The target is a SnoaL-like domain-containing protein.

Target sequence: MLSSQSSKSVDDLGDFTIEGISEATILQYFQSLNAGDFDATAALFAEDGVMHPPFESEIVGRDAIATYLKQEAQDIKAYPRQGIAETLENGEIQFQVTGKAQTSWCGVNVLWQFILNQQKQILYIKIKLLASPQELLNLRR

Starting nanobody binder, numbered sequentially along the chain: QLQLVESGGGLVQAGGSMRLSCAASRNVLILAMGWHRQAPGKQRELVAKIADGITDYADSVKGRFTISRDNTKNTVYLQMNSLKVEDTAVYYCAALAAAPLRDYWGQGTQVTVSS

The predicted pose of the binder on its target:
Amino acid sequence: MLSSQSSKSVDDLGDFTIEGISEATILQYFQSLNAGDFDATAALFAEDGVMHPPFESEIVGRDAIATYLKQEAQDIKAYPRQGIAETLENGEIQFQVTGKAQTSWCGVNVLWQFILNQQKQILYIKIKLLASPQELLNLRR
Amino acid sequence: QLQLVESGGGLVQAGGSMRLSCAASRNVLILAMGWHRQAPGKQRELVAKIADGITDYADSVKGRFTISRDNTKNTVYLQMNSLKVEDTAVYYCAALAAAPLRDYWGQGTQVTVSS
Repeated sequence: MLSSQSSKSVDDLGDFTIEGISEATILQYFQSLNAGDFDATAALFAEDGVMHPPFESEIVGRDAIATYLKQEAQDIKAYPRQGIAETLENGEIQFQVTGKAQTSWCGVNVLWQFILNQQKQILYIKIKLLASPQELLNLRR
Repeated sequence: QLQLVESGGGLVQAGGSMRLSCAASRNVLILAMGWHRQAPGKQRELVAKIADGITDYADSVKGRFTISRDNTKNTVYLQMNSLKVEDTAVYYCAALAAAPLRDYWGQGTQVTVSS
């Protein structure tokens, strides 16, 4: 029998942390993504929000983002480790988050670049794969 | 969709050698390639992986198996030397593609090591 874990409420953000990031929207993005709740992930975006996956065209809008994630993100887990925030001139907030994307047998270093509006919705996320000596060393593990 | 095609398996006597090949069906950016194996009644286990020339091996095959990759052909190889009966398994090729970031798996090729 497949035992499913009940969805946790937004208030149950418990022990999940990213060094340097306290913004709930960023934490919820990774938590919902890793839980496979891609409708909840897409709901964190503004209505016309944009996801830019690595080496692919931009995906615009909550419905398109949810569809993409359901098709493409099932077997990859994101492990953000640390990041920084910067307030832009127009009052939007940019976040730079680094960590790993992991499968059962392999991982790569990733930079997630978020821009949030003042309502704390995701306007834009760009996902960059980092090709560095550090990435190569991580794959040895 | 990207497909991985294994070849080179078969029957070999213990102490012998065999080379497996796995080719990607399209020329796409592949970040890592590897070999897994599954013996009857056992769980699938990682055998070897390679990314940009960096290799990693299961302890049970170190010194006997060598993984290599020809990036111009998106092809990965597994050279298996000093084969043991315990190496008998279905060997699966795996690749981590970049766009989208996704695992792909081959159908598997049987390697049988007879005493």

All structures here are computed rather than measured, as is each change's effect on binding.

## Mutant 1: A99L

A99L in the binder's CDR3 gives a predicted poorer binder than the running best, which is the starting design. Neither version can be placed reliably on the target, so contacts cannot explain the difference.

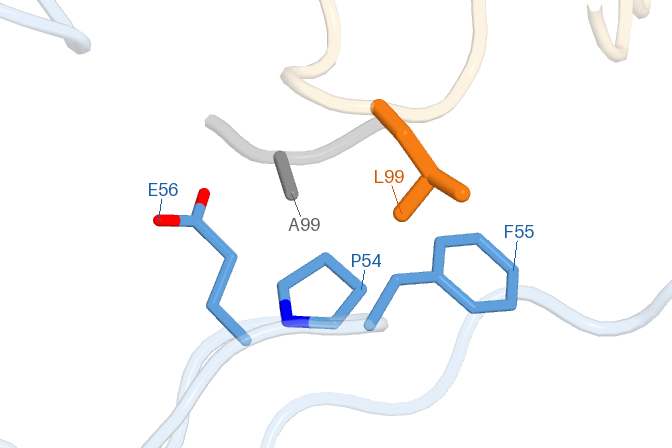
Binder change A99L, with the old side chain in gray, the new one in orange, and target P54, F55 and E56 in blue. In every panel, a dashed line is a polar contact in that particular model; a bond that most other predictions lack is treated as absent in the text.

## Mutant 2: P100G

Taken on its own, P100G in CDR3 is predicted to favor binding. The binder now takes a defined position, with the G100 backbone hydrogen-bonding to the backbone of target P54 and to target E56. Glycine is flexible and has the backbone NH that proline lacks, which may let the two loops pair. The change is carried forward.

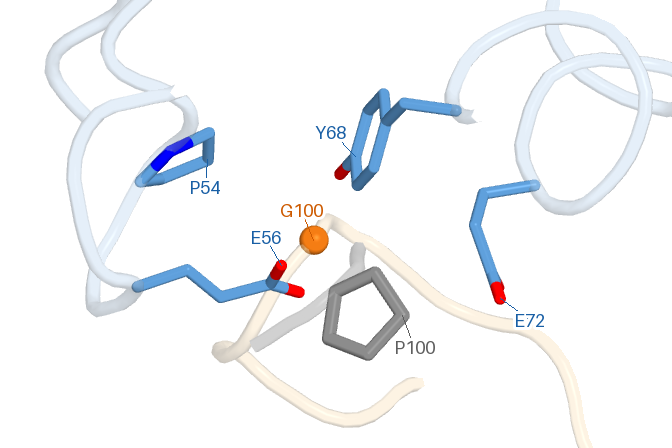
Binder change P100G with target P54, E56, Y68 and E72.

## Mutant 3: K49F

K49F, when placed in CDR2 of the running best, shifts predicted binding unfavorably. The lysine rests against target W105, whereas the mutant has no dependable docking geometry. An aromatic ring is apparently no substitute for the flexible, charged chain, even beside a tryptophan.

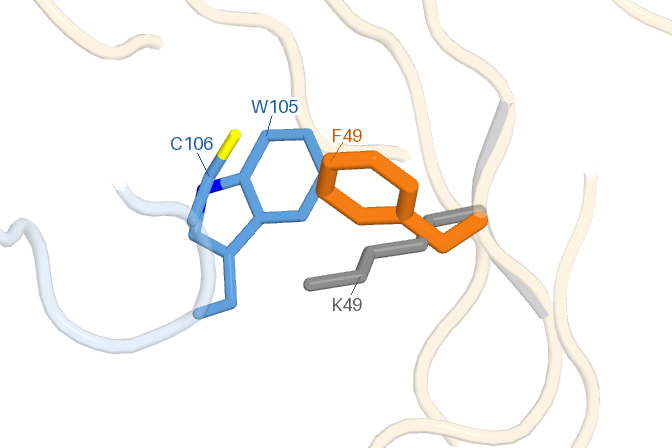
Binder change K49F, overlaid on the earlier design's pose, with target W105 and C106.

## Mutant 4: A98S

With A98S in CDR3, the design is expected to bind less well than the running best. The alanine methyl sits against target F55, and with serine the binder's placement becomes uncertain. A hydroxyl probably suits this nonpolar contact poorly.

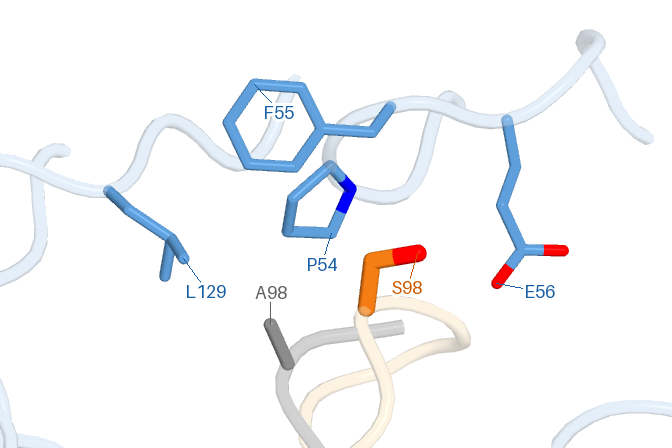
Binder change A98S with target P54, F55, E56 and L129.

## Mutant 5: A99Y

By itself, A99Y is predicted to disfavor binding. Binder A99 lies against target E56, and the tyrosine version finds no clear binding mode. Leucine also fares worse here, which suggests that bulk is unwelcome.

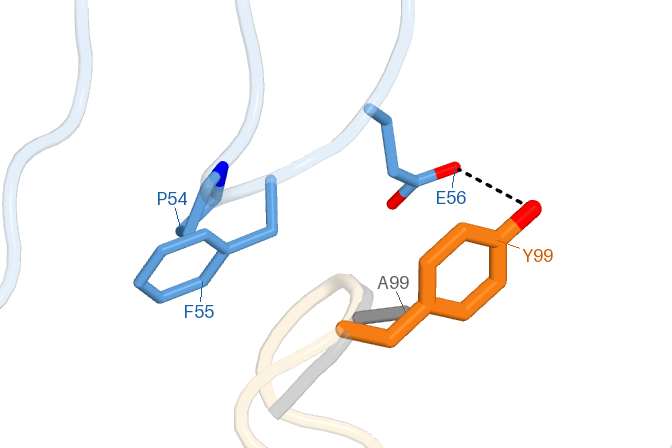
Binder change A99Y with target P54, F55 and E56.

## Mutant 6: A98D

Placed in the running best, A98D sharply lowers computed binding. The alanine's contact with target F55 gives way to an unresolved complex. A carboxylate is costly to bury against a phenyl ring, and nearby target E56 may repel it, which could explain a larger loss than with serine.

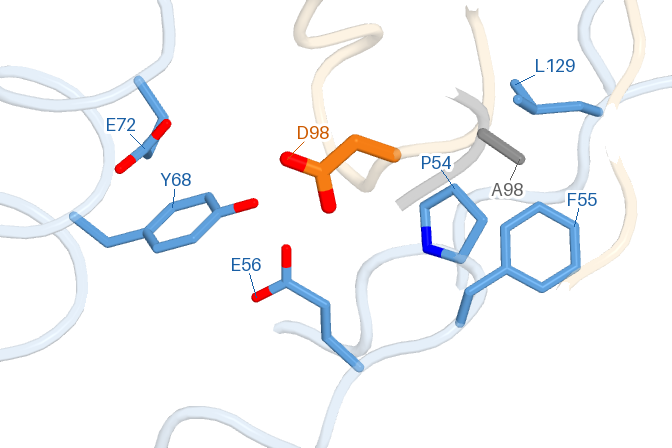
Binder change A98D with target P54, F55, E56, Y68, E72 and L129.

## Mutant 7: L29N

L29N in CDR1 makes a predicted better binder than the running best. The leucine touches target F55, while the asparagine has no lasting target contact. Elsewhere, binder D103 now packs against target W105, and binder W105 hydrogen-bonds to target S104. The benefit may therefore be indirect, through a change in how the binder sits. L29N is kept alongside P100G.

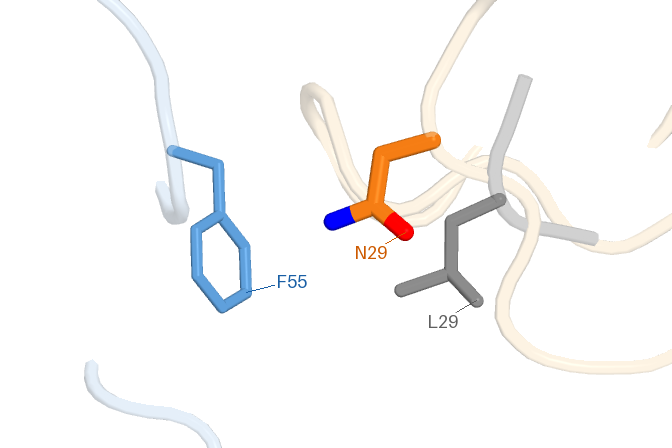
Binder change L29N with target F55.

## Mutant 8: G100H

On its own, G100H strongly disfavors modelled binding. Glycine pairs backbone to backbone with target P54, but the histidine mutant cannot be positioned with confidence. A side chain here may crowd the contact or work against the loop shape it needs.

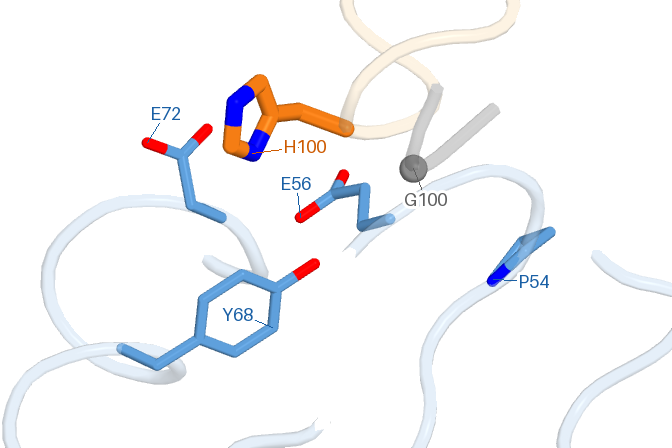
Binder change G100H with target P54, E56, Y68 and E72.

## Mutant 9: A99M

A99M, added to the running best, brings a large unfavorable shift in predicted binding. Methionine keeps alanine's contact with target E56 and also reaches target Y68, so the contacts do not explain the loss. Leucine, tyrosine and methionine all trail alanine, suggesting that the loop needs a small residue here.

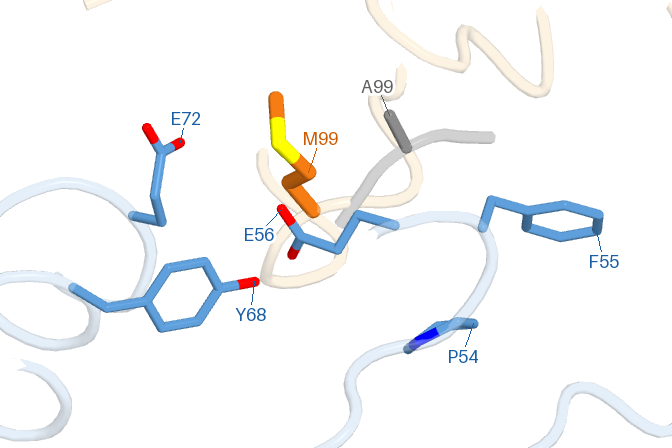
Binder change A99M with target P54, F55, E56, Y68 and E72.

## Mutant 10: A94K

With A94K at the base of CDR3, the binder is predicted to be far poorer than the running best. Alanine nestles against target W105, and the lysine version has no reliable placement. A long, charged chain probably takes up room that the indole ring needs.

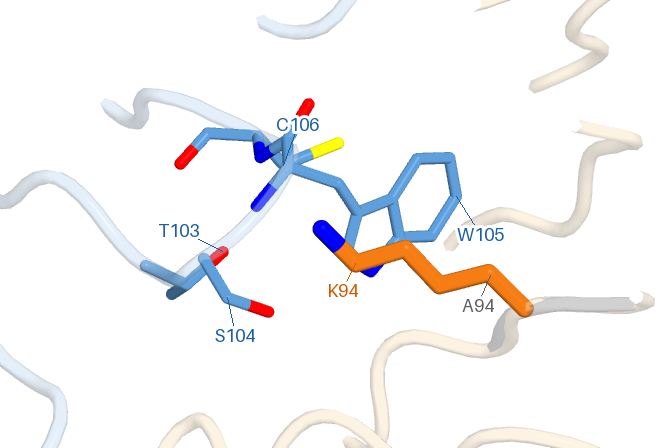
Binder change A94K, overlaid on the earlier design's pose, with target T103, S104, W105 and C106.

## Mutant 11: G100P

Taken alone, the reversion G100P is computed to disfavor binding. Proline touches target E72 but lacks glycine's backbone hydrogen bond to target P54. Binder L101 moves from target P54 to target V108, and binder R102 loses its salt bridge to target E56 and its packing against target E72. The rigid ring seems to disturb the neighboring stretch of CDR3, consistent with mutant 2.

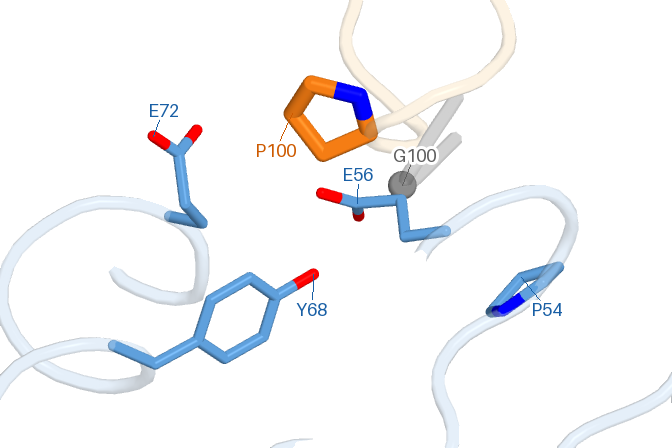
Binder change G100P with target P54, E56, Y68 and E72.

## Mutant 12: A98G

In the running best, A98G greatly weakens predicted binding. It removes the methyl that meets target F55, and the complex is no longer well defined. Together with serine and aspartate, this points to a need for a small nonpolar side chain, though glycine may also loosen the loop.

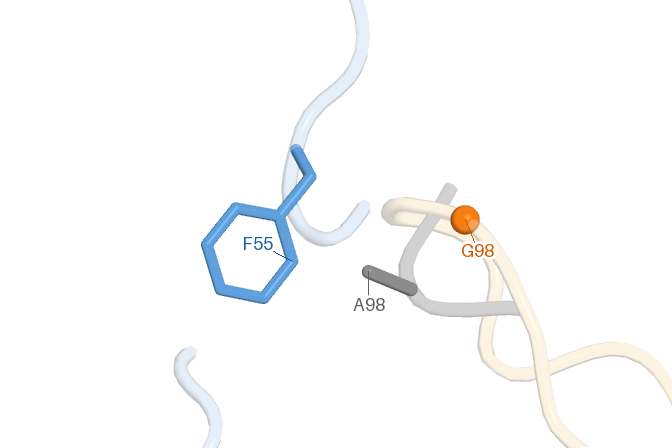
Binder change A98G, overlaid on the earlier design's pose, with target F55.

## Mutant 13: D56R

D56R in CDR2 is expected to give a poorer binder than the running best. Aspartate lies against target R140. Arginine instead contacts target L137 and hydrogen-bonds to its backbone, while binder L101 picks up target V108. These gains may not repay the cost of turning a negative charge positive near target R140.

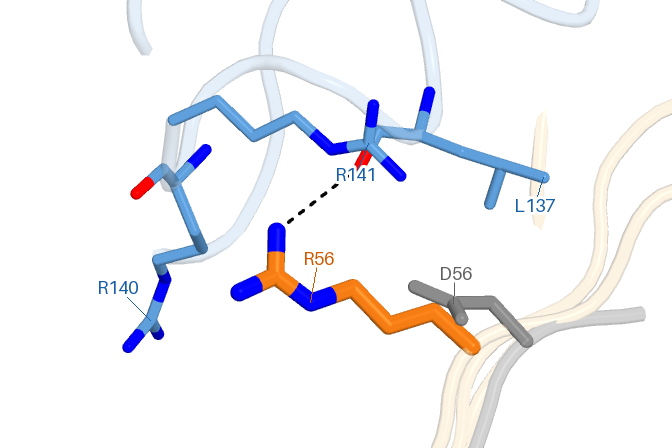
Binder change D56R with target L137, R140 and R141.

## Mutant 14: D103P

By itself, D103P in CDR3 is predicted to disfavor binding heavily. The aspartate hydrogen-bonds to target T103, S104 and W105, including the S104 backbone, and packs against target T103 and W105. With proline, no convincing bound arrangement emerges. Its side chain cannot form hydrogen bonds and may distort the loop.

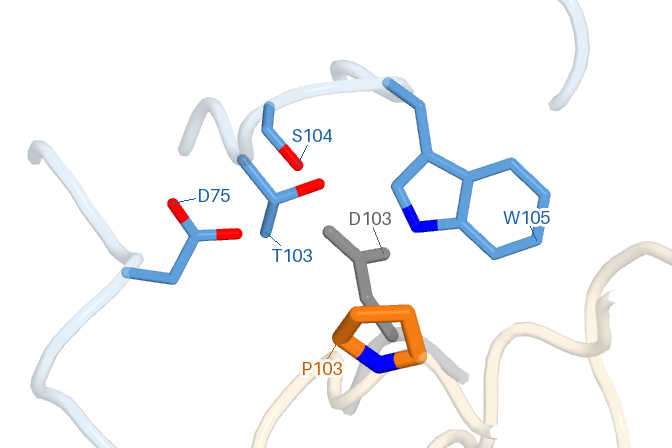
Binder change D103P with target D75, T103, S104 and W105.

## Mutant 15: D103T

D103T, when placed in the running best, produces a large favorable shift in predicted binding. Of aspartate's network, threonine retains only hydrogen bonding and packing with target W105. Binder K49 gains a hydrogen bond to the backbone of that tryptophan, binder A99 gains contact with target F55, and binder L101 trades target P54 for target V108. Binder W105 lets go of target S104 and W105.

Threonine can still hydrogen-bond, unlike proline, and it puts no charge beside the indole, which may let the whole interface settle better. The change joins L29N and P100G in the running best.

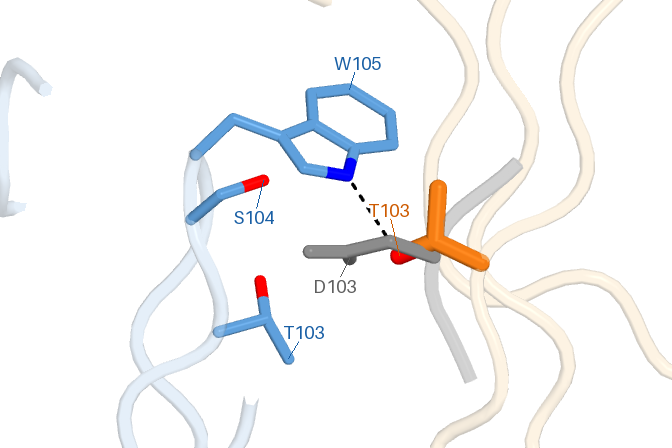
Binder change D103T with target T103, S104 and W105.

## Mutant 16: R102S

R102S in CDR3 yields a predicted poorer binder than the running best. Arginine forms salt bridges with target E56 and E72, whereas serine only grazes E72. The binder's G100 backbone gains a hydrogen bond to target E56, but binder K49 loses its bond to the target L139 backbone and binder I54 leaves target L137. The lost charge pairing is the likely main cost.

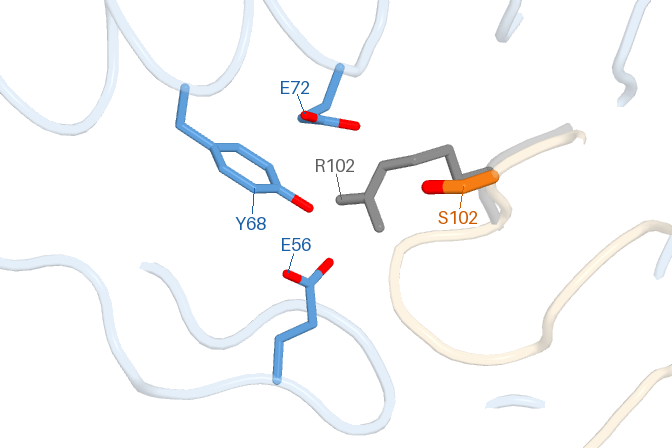
Binder change R102S with target E56, Y68 and E72.

## Mutant 17: K49F

Taken on its own in the present running best, K49F strongly disfavors computed binding. Phenylalanine still touches target W105, but it cannot make lysine's hydrogen bonds to the backbone of target W105 and L139. Binder A99 also loses contact with target F55. As in mutant 3, the ring fails to replace lysine, plausibly because the site needs a polar tip as well as packing.

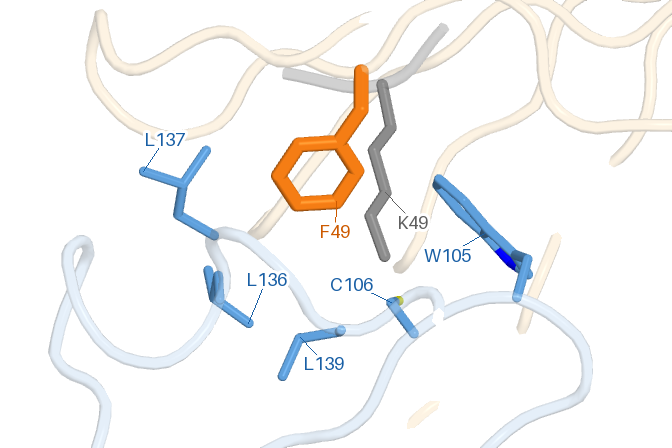
Binder change K49F with target W105, C106, L136, L137 and L139.

## Overall best design

The best design is mutant 15, which carries L29N, P100G and D103T. It is predicted to bind far better than the start, and its interface is modelled with confidence.

Final sequence: QLQLVESGGGLVQAGGSMRLSCAASRNVNILAMGWHRQAPGKQRELVAKIADGITDYADSVKGRFTISRDNTKNTVYLQMNSLKVEDTAVYYCAALAAAGLRTYWGQGTQVTVSS

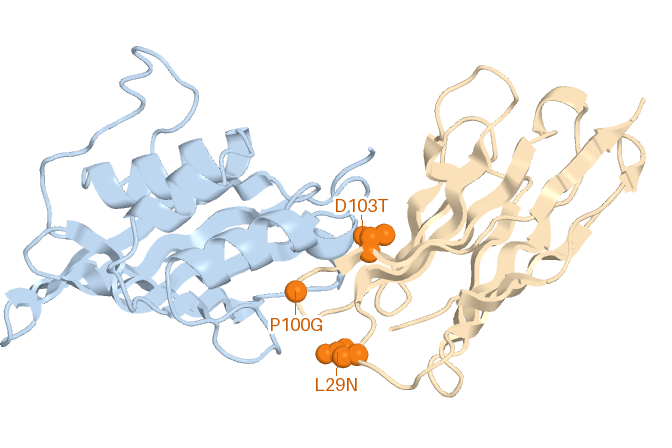
The whole final complex, with the target in pale blue, the binder in pale orange, and the side chains that differ from the start as orange spheres.

## What this target wants from a binder

The predictions favor a close-fitting cradle for target W105, formed by binder A32, H36, K49, A94, L96 and T103. Within it, they prefer small alanine to lysine at 94, and a neutral, hydrogen-bonding threonine to aspartate or proline at 103. At 49 they favor lysine, which reaches the target backbone, over phenylalanine.

Against the target loop from P54 to E56, the predictions favor small binder residues: alanine at 98 and 99, and glycine at 100 for backbone pairing. They argue against polarity or loss of the methyl at 98, bulk at 99, and proline or histidine at 100.

They also favor complementary charges, with binder R102 facing target E56 and E72 and binder D56 facing target R140. Removing the first charge or reversing the second lowers predicted binding.

Binder L101 against target V108 and L129, binder I54 against target L137, and binder D52 against target P133 complete the modelled interface. Like A32, H36 and L96, these binder positions remain untested. At binder position 29, the predictions prefer asparagine even though it gives up leucine's contact, so a side chain that touches more of the target is not necessarily the favored one.